Reading a nanobody interface on thioredoxin, swap by swap

An arginine on one helix of a Burkholderiaceae thioredoxin offered a binder two things at once: a positively charged tip and a long hydrocarbon stem. Around it lay a mixed surface of aromatic rings, glutamates and a histidine, the site for this series of nanobody variants. All the structures and binding changes here came from a model's predictions, and none was measured.

The target sequence: MSTVPVDATAFFVFDMQALSAETFDAGLASAGDELAVVFFWGFECFNCEIAKKAMLAQPDVIRALGLKWFHSNVYEHRELGRRFTLHGVPTWFFFYRGKRLGRATGWHGIGQFEAAVAAARAKIRAAAPGESSAGPAD

The starting nanobody: QWQLVESGGGLVQAGGSLRLSCTASGFTLIGYIAGWYRQTAGNEREWVAFILRDGSTVYADSVKGRFTISRDNAKNTVYLQMNSLKPEDTAVYYCAALPPNFDDDDHWGQGTPVTVSS

Here is the predicted structure of the unmutated complex.
């Protein structure tokens, strides 16, 4: 049995910024008023590599979502797994102006990912202008 | 209960070698991604090397080519062979067994100090 190789192509193609435990909050702040997504992944993650392949097969669909992308390897930055109570990888966290909007666990195809993004945007729209979004999702 | 016990640390001259050991009791290492982190005073813990469940290995760039991780399943033990040691390798080395199911707890050793003198 062989290891699932890590393919970094998606990180480059979609301009995903790597986040460490130390740089997490400052890095997220660089998203400004954009909807941010943090892609948590790691070694031995077959479904992380399936998600990357799916995104690379439809790059125009992914770019049209208008996300500010970040990523973090949960073995390299193990502290983030505890901080965000990760149950596994891949896991996708959505942030707006530094506030957590919610998470999507696993990979269930582009359509379900698009729905997760739409749900995050709906939470932004429900908040009053200039006001923080509803409390963090857990 | 679950336990990881590290050994093999100590004081060594630059250019020297040490072999760290980490033995698990109360669980079997085969089911985990096992390996080592290290920490210097005032800094965050950094990863060093892991051996994956299928036996393949991954290394941090700073140790690649100098350190070798291996596992002896019969002894429920993971090893870190550290060669060509440098003063910047000075740290407390922590053994970790990281479950693929994140709902299970990570297992950590108590740490074994390594000092590399110039």
């Amino acid at each position: 049995m062989s290891t699932v190789p890590v393919d970094a192509t998606a990180f480059f193609v979609f301009d995903m910024q790597a986040l460490s435990a130390e740089t997490f909050d400052a890095g997220l702040a660089s998203a400004g008023d954009e909807l941010a997504v943090v892609f948590f992944w790691g070694f031995e993650c077959f479904n992380c590599e399936i998600a990357k392949k799916a995104m690379l097969a439809q790059p125009d669909v992914i770019r049209a979502l208008g996300l500010k992308w970040f990523h973090s390897n949960v073995y390299e930055h193990r502290e983030l797994g505890r901080r965000f109570t990760l149950h596994g990888v891949p896991t996708w966290f959505f942030f707006y102006r530094g506030k957590r909007l919610g998470r999507a666990t696993g990979w269930h195809g582009i359509g379900q990912f698009e729905a997760a993004v739409a749900a995050a945007r709906a939470k932004i729209r429900a908040a009053a202008p200039g006001e923080s979004s509803a409390g963090p999702a857990d | 209960q679950w336990q990881l016990v590290e050994s093999g640390g100590g004081l060594v001259q630059a250019g020297g070698s040490l072999r760290l050991s980490c033995t698990a009791s109360g669980f079997t290492l085969i089911g985990y991604i096992a390996g080592w982190y290290r920490q210097t005073a005032g800094n965050e813990r950094e990863w060093v090397a892991f051996i994956l469940r299928d036996g393949s290995t991954v290394y941090a760039d700073s140790v690649k080519g100098r350190f070798t991780i291996s596992r002896d399943n019969a002894k429920n033990t993971v090893y870190l062979q550290m060669n060509s040691l440098k003063p910047e390798d000075t740290a407390v080395y922590y053994c970790a067994a990281l479950p693929p199911n994140f709902d299970d707890d990570d297992h950590w050793g108590q740490g074994t100090p390594v000092t590399v003198s110039s």

Numbering runs sequentially along each chain and follows no antibody scheme. At the start, the nanobody's CDR2 loop lay against target Phe43, Glu44 and the N-terminus, while CDR3 reached target Tyr75, Arg78 and His87. Each candidate was made from the best design so far, the baseline, and compared with it.

Swapping Arg53 to Asn and Asp54 to Ser in CDR2 was predicted to reduce affinity. Arg53 had formed a salt bridge with target Glu44, while Asp54 had hydrogen-bonded to target Thr3 and sat close to the like charge of that glutamate. The model could not place this candidate reliably. Asparagine cannot form a salt bridge, but the pair alone did not show which swap was responsible.

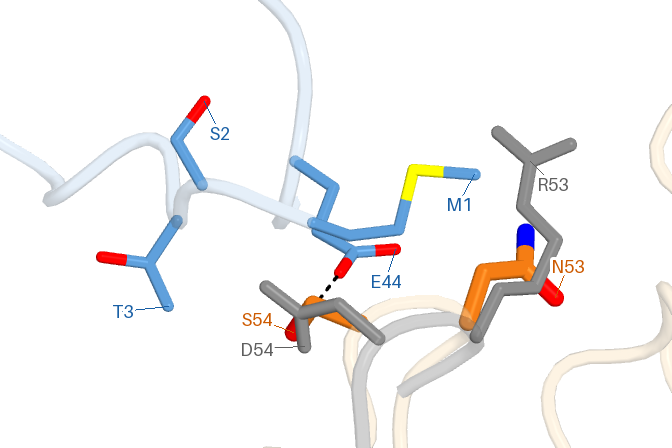
Arg53 to Asn and Asp54 to Ser near target Thr3 and Glu44, with old side chains gray, new ones orange and target residues blue. Only one of the repeated predictions is pictured each time, with dashes for its possible hydrogen bonds; the text counts only contacts that most of the models share.

Following Leu52 to His in CDR2, the nanobody was expected to bind far less tightly. The leucine had rested against target Thr3, Phe43 and Glu44. No dependable structure emerged for the histidine, though a flat, polar ring was plausibly a poor substitute for a branched hydrocarbon beside the target's phenylalanine.

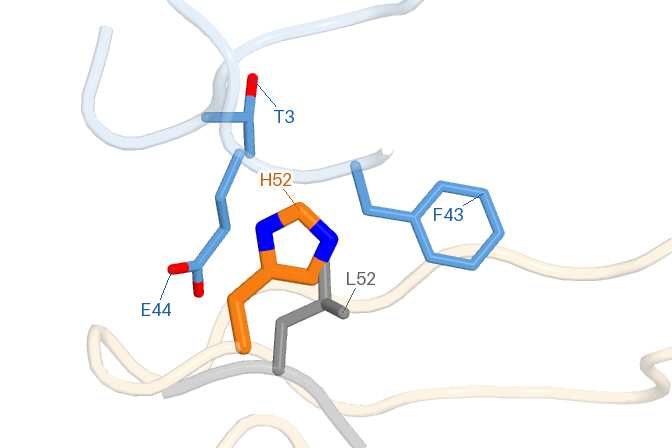
Leu52 to His beside target Thr3, Phe43 and Glu44.

Per the model, binding moved sharply downward after Asp54 to Phe in CDR2 and Leu98 to Lys in CDR3. The first removed a side chain that had hydrogen-bonded to target Thr3. The second put a positive charge where leucine had leaned on target Tyr75 and Arg78. Either crowding or repulsion from the arginine could have hurt, and the predicted complex was too uncertain to distinguish them.

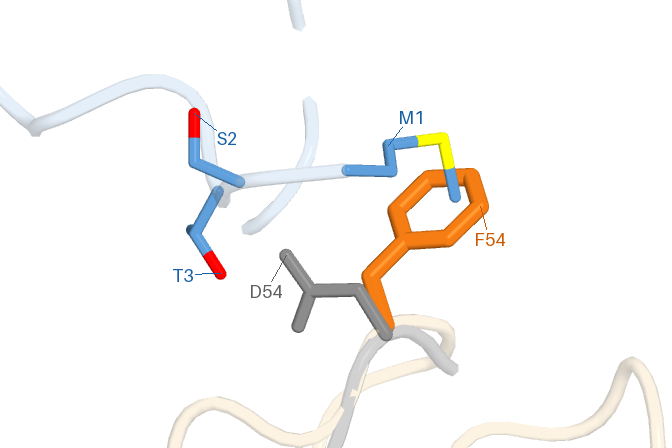
Asp54 to Phe near target Met1, Ser2 and Thr3, with the variant laid onto the earlier design's pose.

With Asp54 to Ser on its own, computed affinity was raised, and this candidate became the baseline. Position 54 gave up its contacts with target Met1 and Thr3 and hydrogen-bonded to target Glu44 through both backbone and side chain. Nearby, binder Thr57 gained a backbone hydrogen bond with target Val4. The likely benefit was trading a repelling charge for a hydroxyl that the glutamate could accept a bond from. The result also pinned the first candidate's loss on Arg53 to Asn.

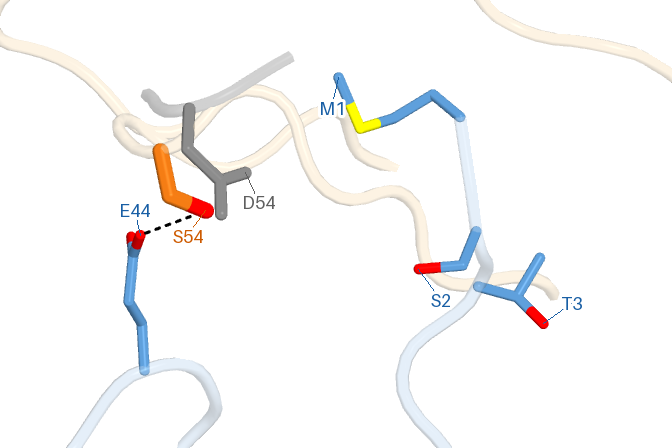
Asp54 to Ser with target Met1, Ser2, Thr3 and Glu44.

Changing Ser54 to His and, in CDR3, Pro99 to Glu was predicted to roughly preserve affinity. His54 kept the backbone hydrogen bond to target Glu44 and lay against it, while Glu99 kept proline's backbone bond to target Arg78. Main-chain bonds can survive a change of side chain, which may explain the tolerance, although gains and losses elsewhere could also have cancelled. The baseline retained Ser54 and Pro99.

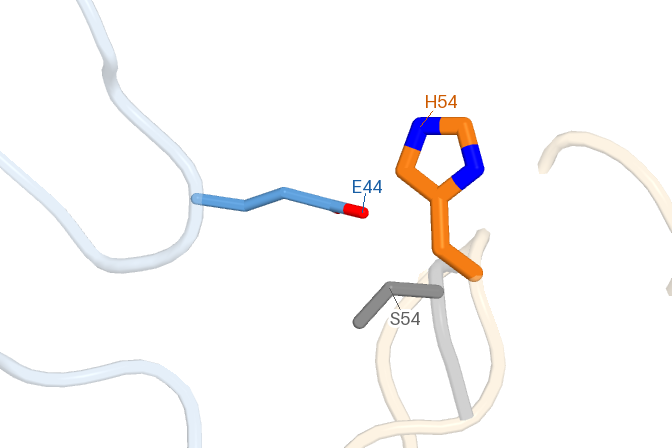
Ser54 to His next to target Glu44.

After Leu52 to Tyr, the nanobody was expected to hold the target far less tightly. Leucine had been nestled against target Phe43 and Glu44, and the model found no convincing placement with tyrosine there. Two different rings had now fared badly, suggesting that this spot suited leucine's size and nonpolar shape.

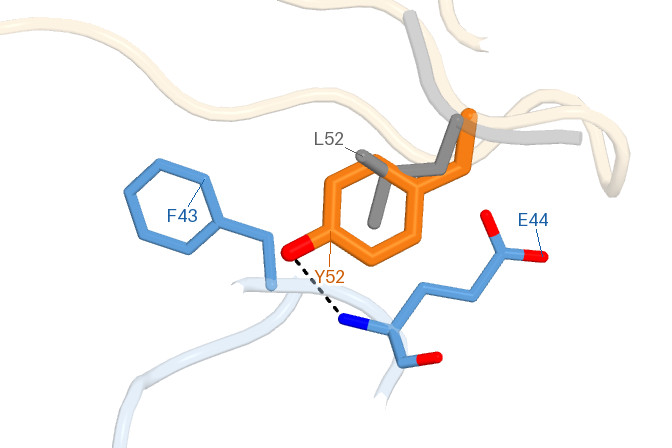
Leu52 to Tyr beside target Phe43 and Glu44.

Modelled binding after Leu52 to Tyr together with Asp106 to Tyr moved steeply downward. Asp106, in CDR3, had made a salt bridge with target Arg78, which a neutral tyrosine could not replace. The new contacts were uncertain, and since Tyr52 alone had caused a large drop, this candidate said little about position 106.

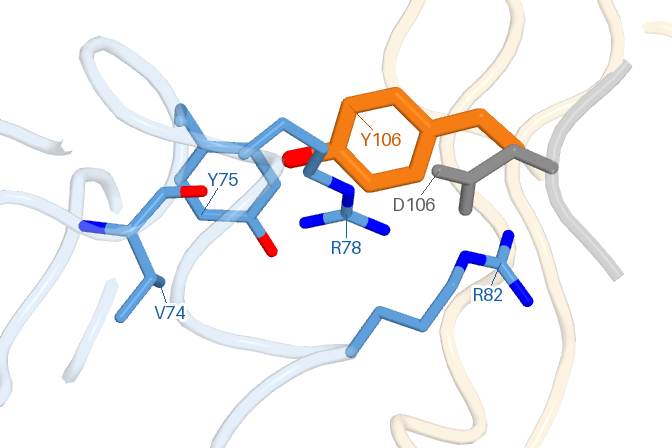
Asp106 to Tyr near target Tyr75, Arg78 and Arg82, with the variant laid onto the earlier design's pose.

For Phe102 to Leu in CDR3, predicted affinity was neither clearly raised nor lowered. The phenylalanine had touched target Val74, Arg78, His87 and Gly88. Leucine settled against target Leu86, His87 and Gly88 and formed a backbone hydrogen bond with the histidine. An aromatic ring therefore seemed dispensable if another hydrophobic group took its place. Phe102 stayed in the baseline.

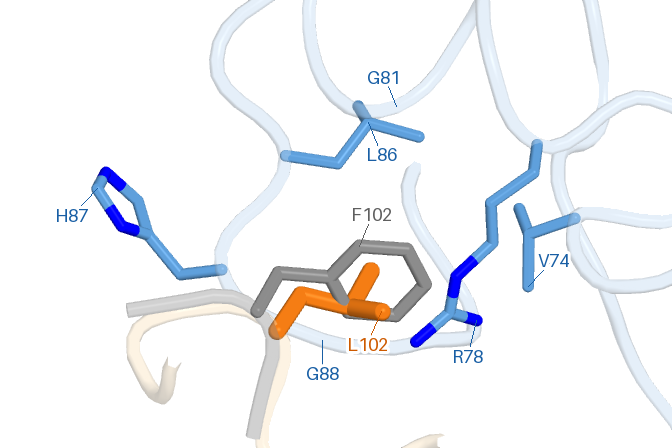
Phe102 to Leu among target Val74, Arg78, Leu86, His87 and Gly88.

Ser56 to Thr in CDR2, paired with Asp106 to Leu, was predicted to reduce affinity greatly. Ser56 had only grazed the target's N-terminus, whereas Asp106 had paired with the charge of target Arg78. Losing that salt bridge seemed the likelier cause, but the swaps were not separated and the candidate had no trustworthy structure.

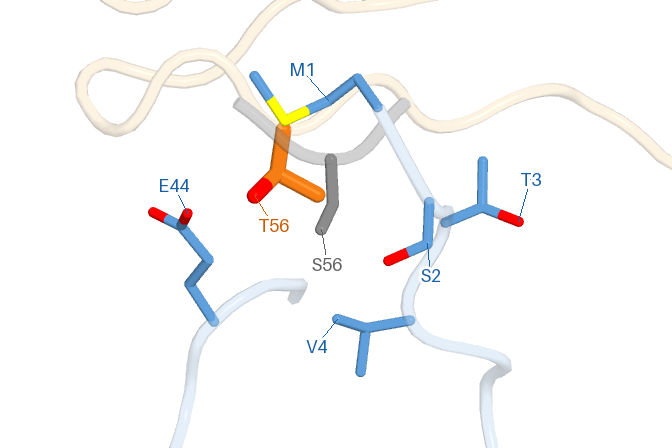
Ser56 to Thr near target Met1 through Val4 and Glu44.

Following Pro99 to Tyr and Phe102 to Asp, the nanobody was expected to bind less tightly. Tyr99 preserved the backbone bond to target Arg78. Asp102 merely brushed that arginine and lost the ring's other contacts, and neighbouring binder Asp103 lost its hydrogen bond to target His87. The loss of hydrophobic contact was a plausible cause, and an acid placed near the arginine had produced no salt bridge in return.

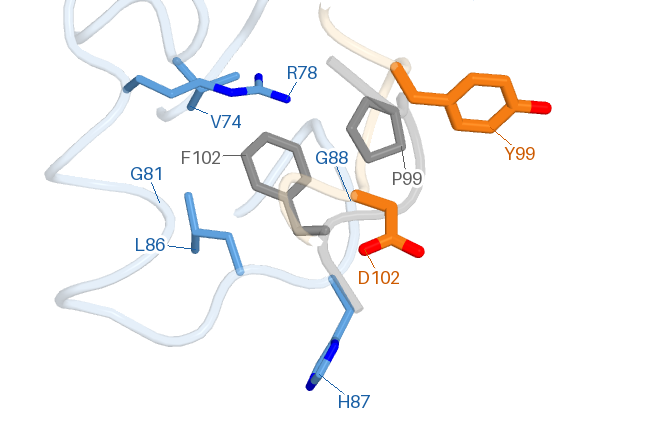
Pro99 to Tyr and Phe102 to Asp with target Val74, Arg78, His87 and Gly88.

According to the model, binding after Leu52 to Ile and Phe102 to Arg moved far downward. These swaps altered hydrophobic contacts at both ends of the site, by target Phe43 and by target His87, and left the docking unresolved. Isoleucine branches closer to the backbone than leucine, and arginine brought positive charge toward target Arg78, so either could have contributed.

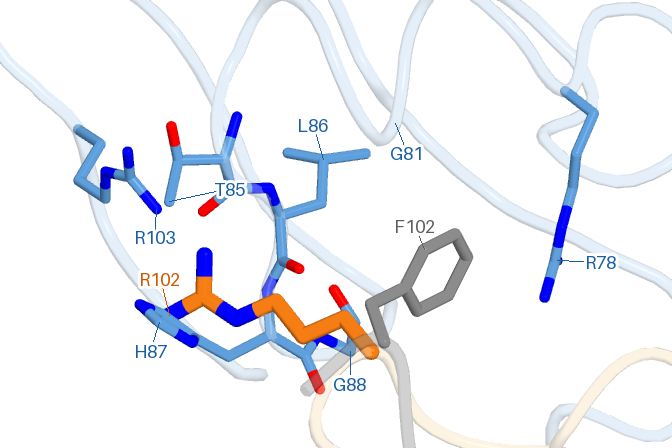
Phe102 to Arg near target Arg78, Leu86 and His87, with the variant laid onto the earlier design's pose.

With Asn101 to Thr and Phe102 to Arg, both in CDR3, computed affinity was lowered. Position 101 made only glancing contact with target His87 before and after. Arg102 lay along target Arg78, Leu86 and His87 and made a backbone bond to the histidine, but its charge sat close to target Arg78 and Arg82. Repulsion probably outweighed those contacts, though an effect of the threonine could not be excluded.

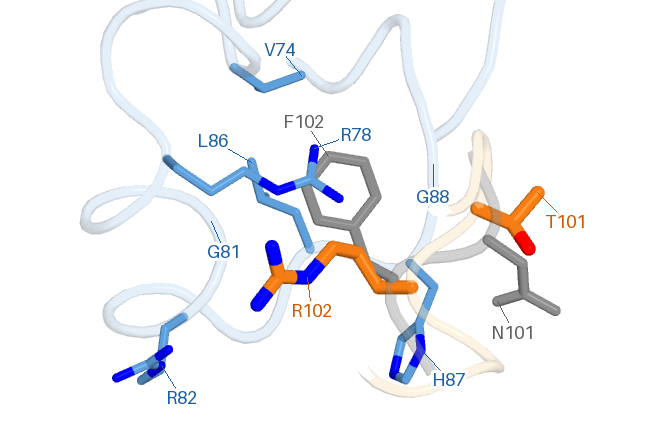
Asn101 to Thr and Phe102 to Arg with target Arg78, Arg82, Leu86 and His87.

Swapping Phe102 to Tyr and Asp106 to Trp was predicted to weaken binding. The nanobody shifted on the target, with Tyr102 meeting target Val74, Tyr75, Leu86 and Gly88, and Trp106 resting on target Tyr75 and Arg78. Both rings found partners, but the salt bridge from position 106 was gone, as was the contact between binder Trp47 and target Phe43. The added aromatic surface apparently did not make up the difference.

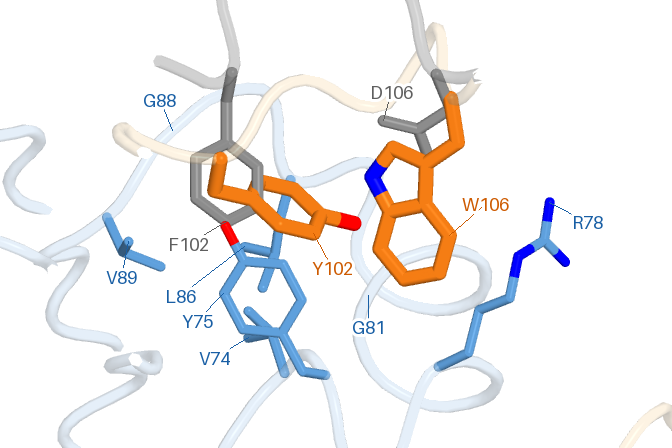
Phe102 to Tyr and Asp106 to Trp near target Val74, Tyr75, Arg78 and Leu86, with the old binder laid onto the new pose.

Following Ile30 to Ser and Gly31 to Ser in CDR1, the nanobody was expected to bind more tightly, and both serines joined the baseline. Neither position touched the target consistently before or after, and binder Phe102 lost its contact with target Gly88. The contacts did not explain this gain. A change in the loop's preferred shape was one possibility.

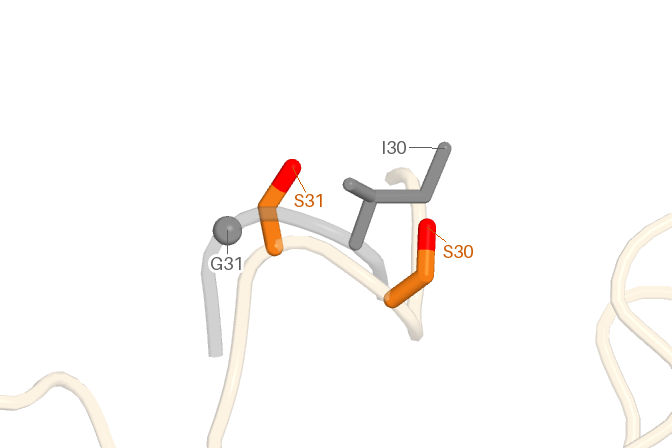
Ile30 to Ser and Gly31 to Ser, with no target residue close enough to be drawn.

In the model, binding after Ala34 to Val in CDR1 and Arg53 to Asn fell a long way. Ala34 had made no lasting contact with the target, while Arg53 had held target Glu44 through a salt bridge and a backbone hydrogen bond. The new complex could not be modelled with confidence, but the earlier cost of Asn53 made the missing charge the leading suspect.

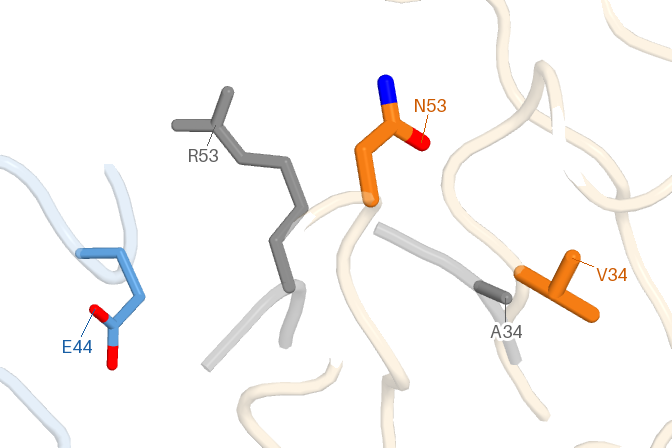
Ala34 to Val and Arg53 to Asn with target Glu44.

Ile33 to Pro in CDR1, combined with Leu98 to Tyr, was predicted to reduce affinity severely. Both original side chains had pressed against target Tyr75, with Leu98 also reaching target Arg78. Proline might have distorted the backbone, and tyrosine might have crowded the target's ring. Without a reliable arrangement for the candidate, both ideas remained conjecture.

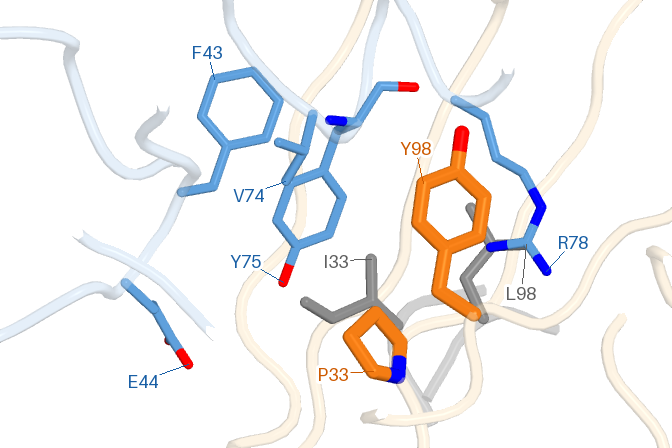
Ile33 to Pro and Leu98 to Tyr near target Phe43, Glu44, Tyr75 and Arg78.

With Ala34 to Val and, in CDR2, Thr57 to Gln, predicted affinity was raised greatly, and both swaps were carried forward. Val34, like the alanine, made no stable target contact. Thr57 had hydrogen-bonded to the backbone of target Ser2 and Val4, whereas Gln57 only skimmed target Pro5.

The new contacts appeared elsewhere: binder Ile33 met target Phe43, binder Phe50 met target Glu76, and binder Val58 met target Pro5, while binder Trp47 left target Phe43. This suggested an indirect resettling of the interface, for which neither swap could take sole credit. It also showed that Val34 could be tolerated, adding to the case against Asn53.

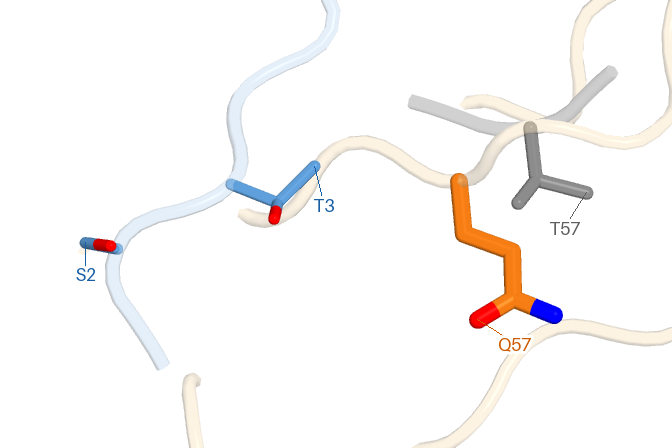
Thr57 to Gln beside target Ser2 and Thr3.

That candidate was the best of the series, with far stronger predicted binding than the start. It carried Ile30 to Ser, Gly31 to Ser, Ala34 to Val, Asp54 to Ser and Thr57 to Gln, and its interface was modelled with confidence.

Its sequence: QWQLVESGGGLVQAGGSLRLSCTASGFTLSSYIVGWYRQTAGNEREWVAFILRSGSQVYADSVKGRFTISRDNAKNTVYLQMNSLKPEDTAVYYCAALPPNFDDDDHWGQGTPVTVSS

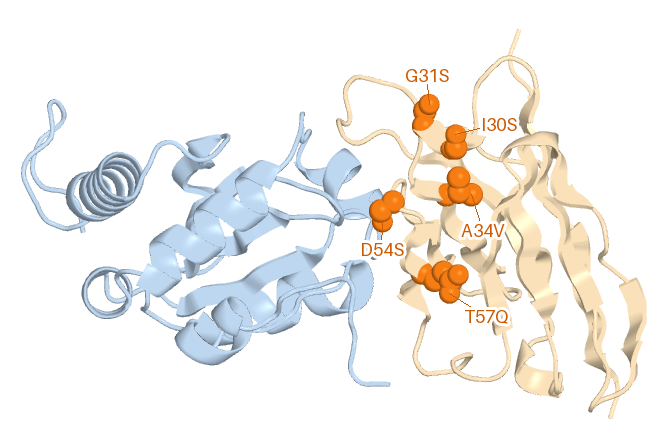
The whole final complex, with the target pale blue, the nanobody pale orange and the side chains that differ from the start as orange spheres.

The predictions favored a binder that answered each end of the site with the opposite charge. At target Glu44, that meant Arg53 beside a neutral hydrogen-bonding residue such as Ser54. At target Arg78 and Arg82, it meant Asp106. Every candidate lacking that aspartate fared worse, although each also carried a second swap.

Between those charges, the model favored hydrophobic cover for target Phe43 and Tyr75, supplied by binder Ile33, Phe50, Leu52, Val58 and Leu98. Binder position 102 suited Phe or Leu against target Leu86 and His87. Hydrogen bonds from binder Tyr37 to target Tyr75 and from binder Asp103 to target His87 rounded out the interface, though neither binder residue was varied.

The predictions argued against His or Tyr at binder position 52, loss of the positive charge at 53 and an aspartate at 54. With less certainty, because the swaps came in pairs, they also disfavored either charge at 102 and the replacements tried for Ile33 and Leu98. Away from the main contacts, they favored Ser30 with Ser31 and Val34 with Gln57, pairs that improved modelled binding while making almost no contact with the target themselves.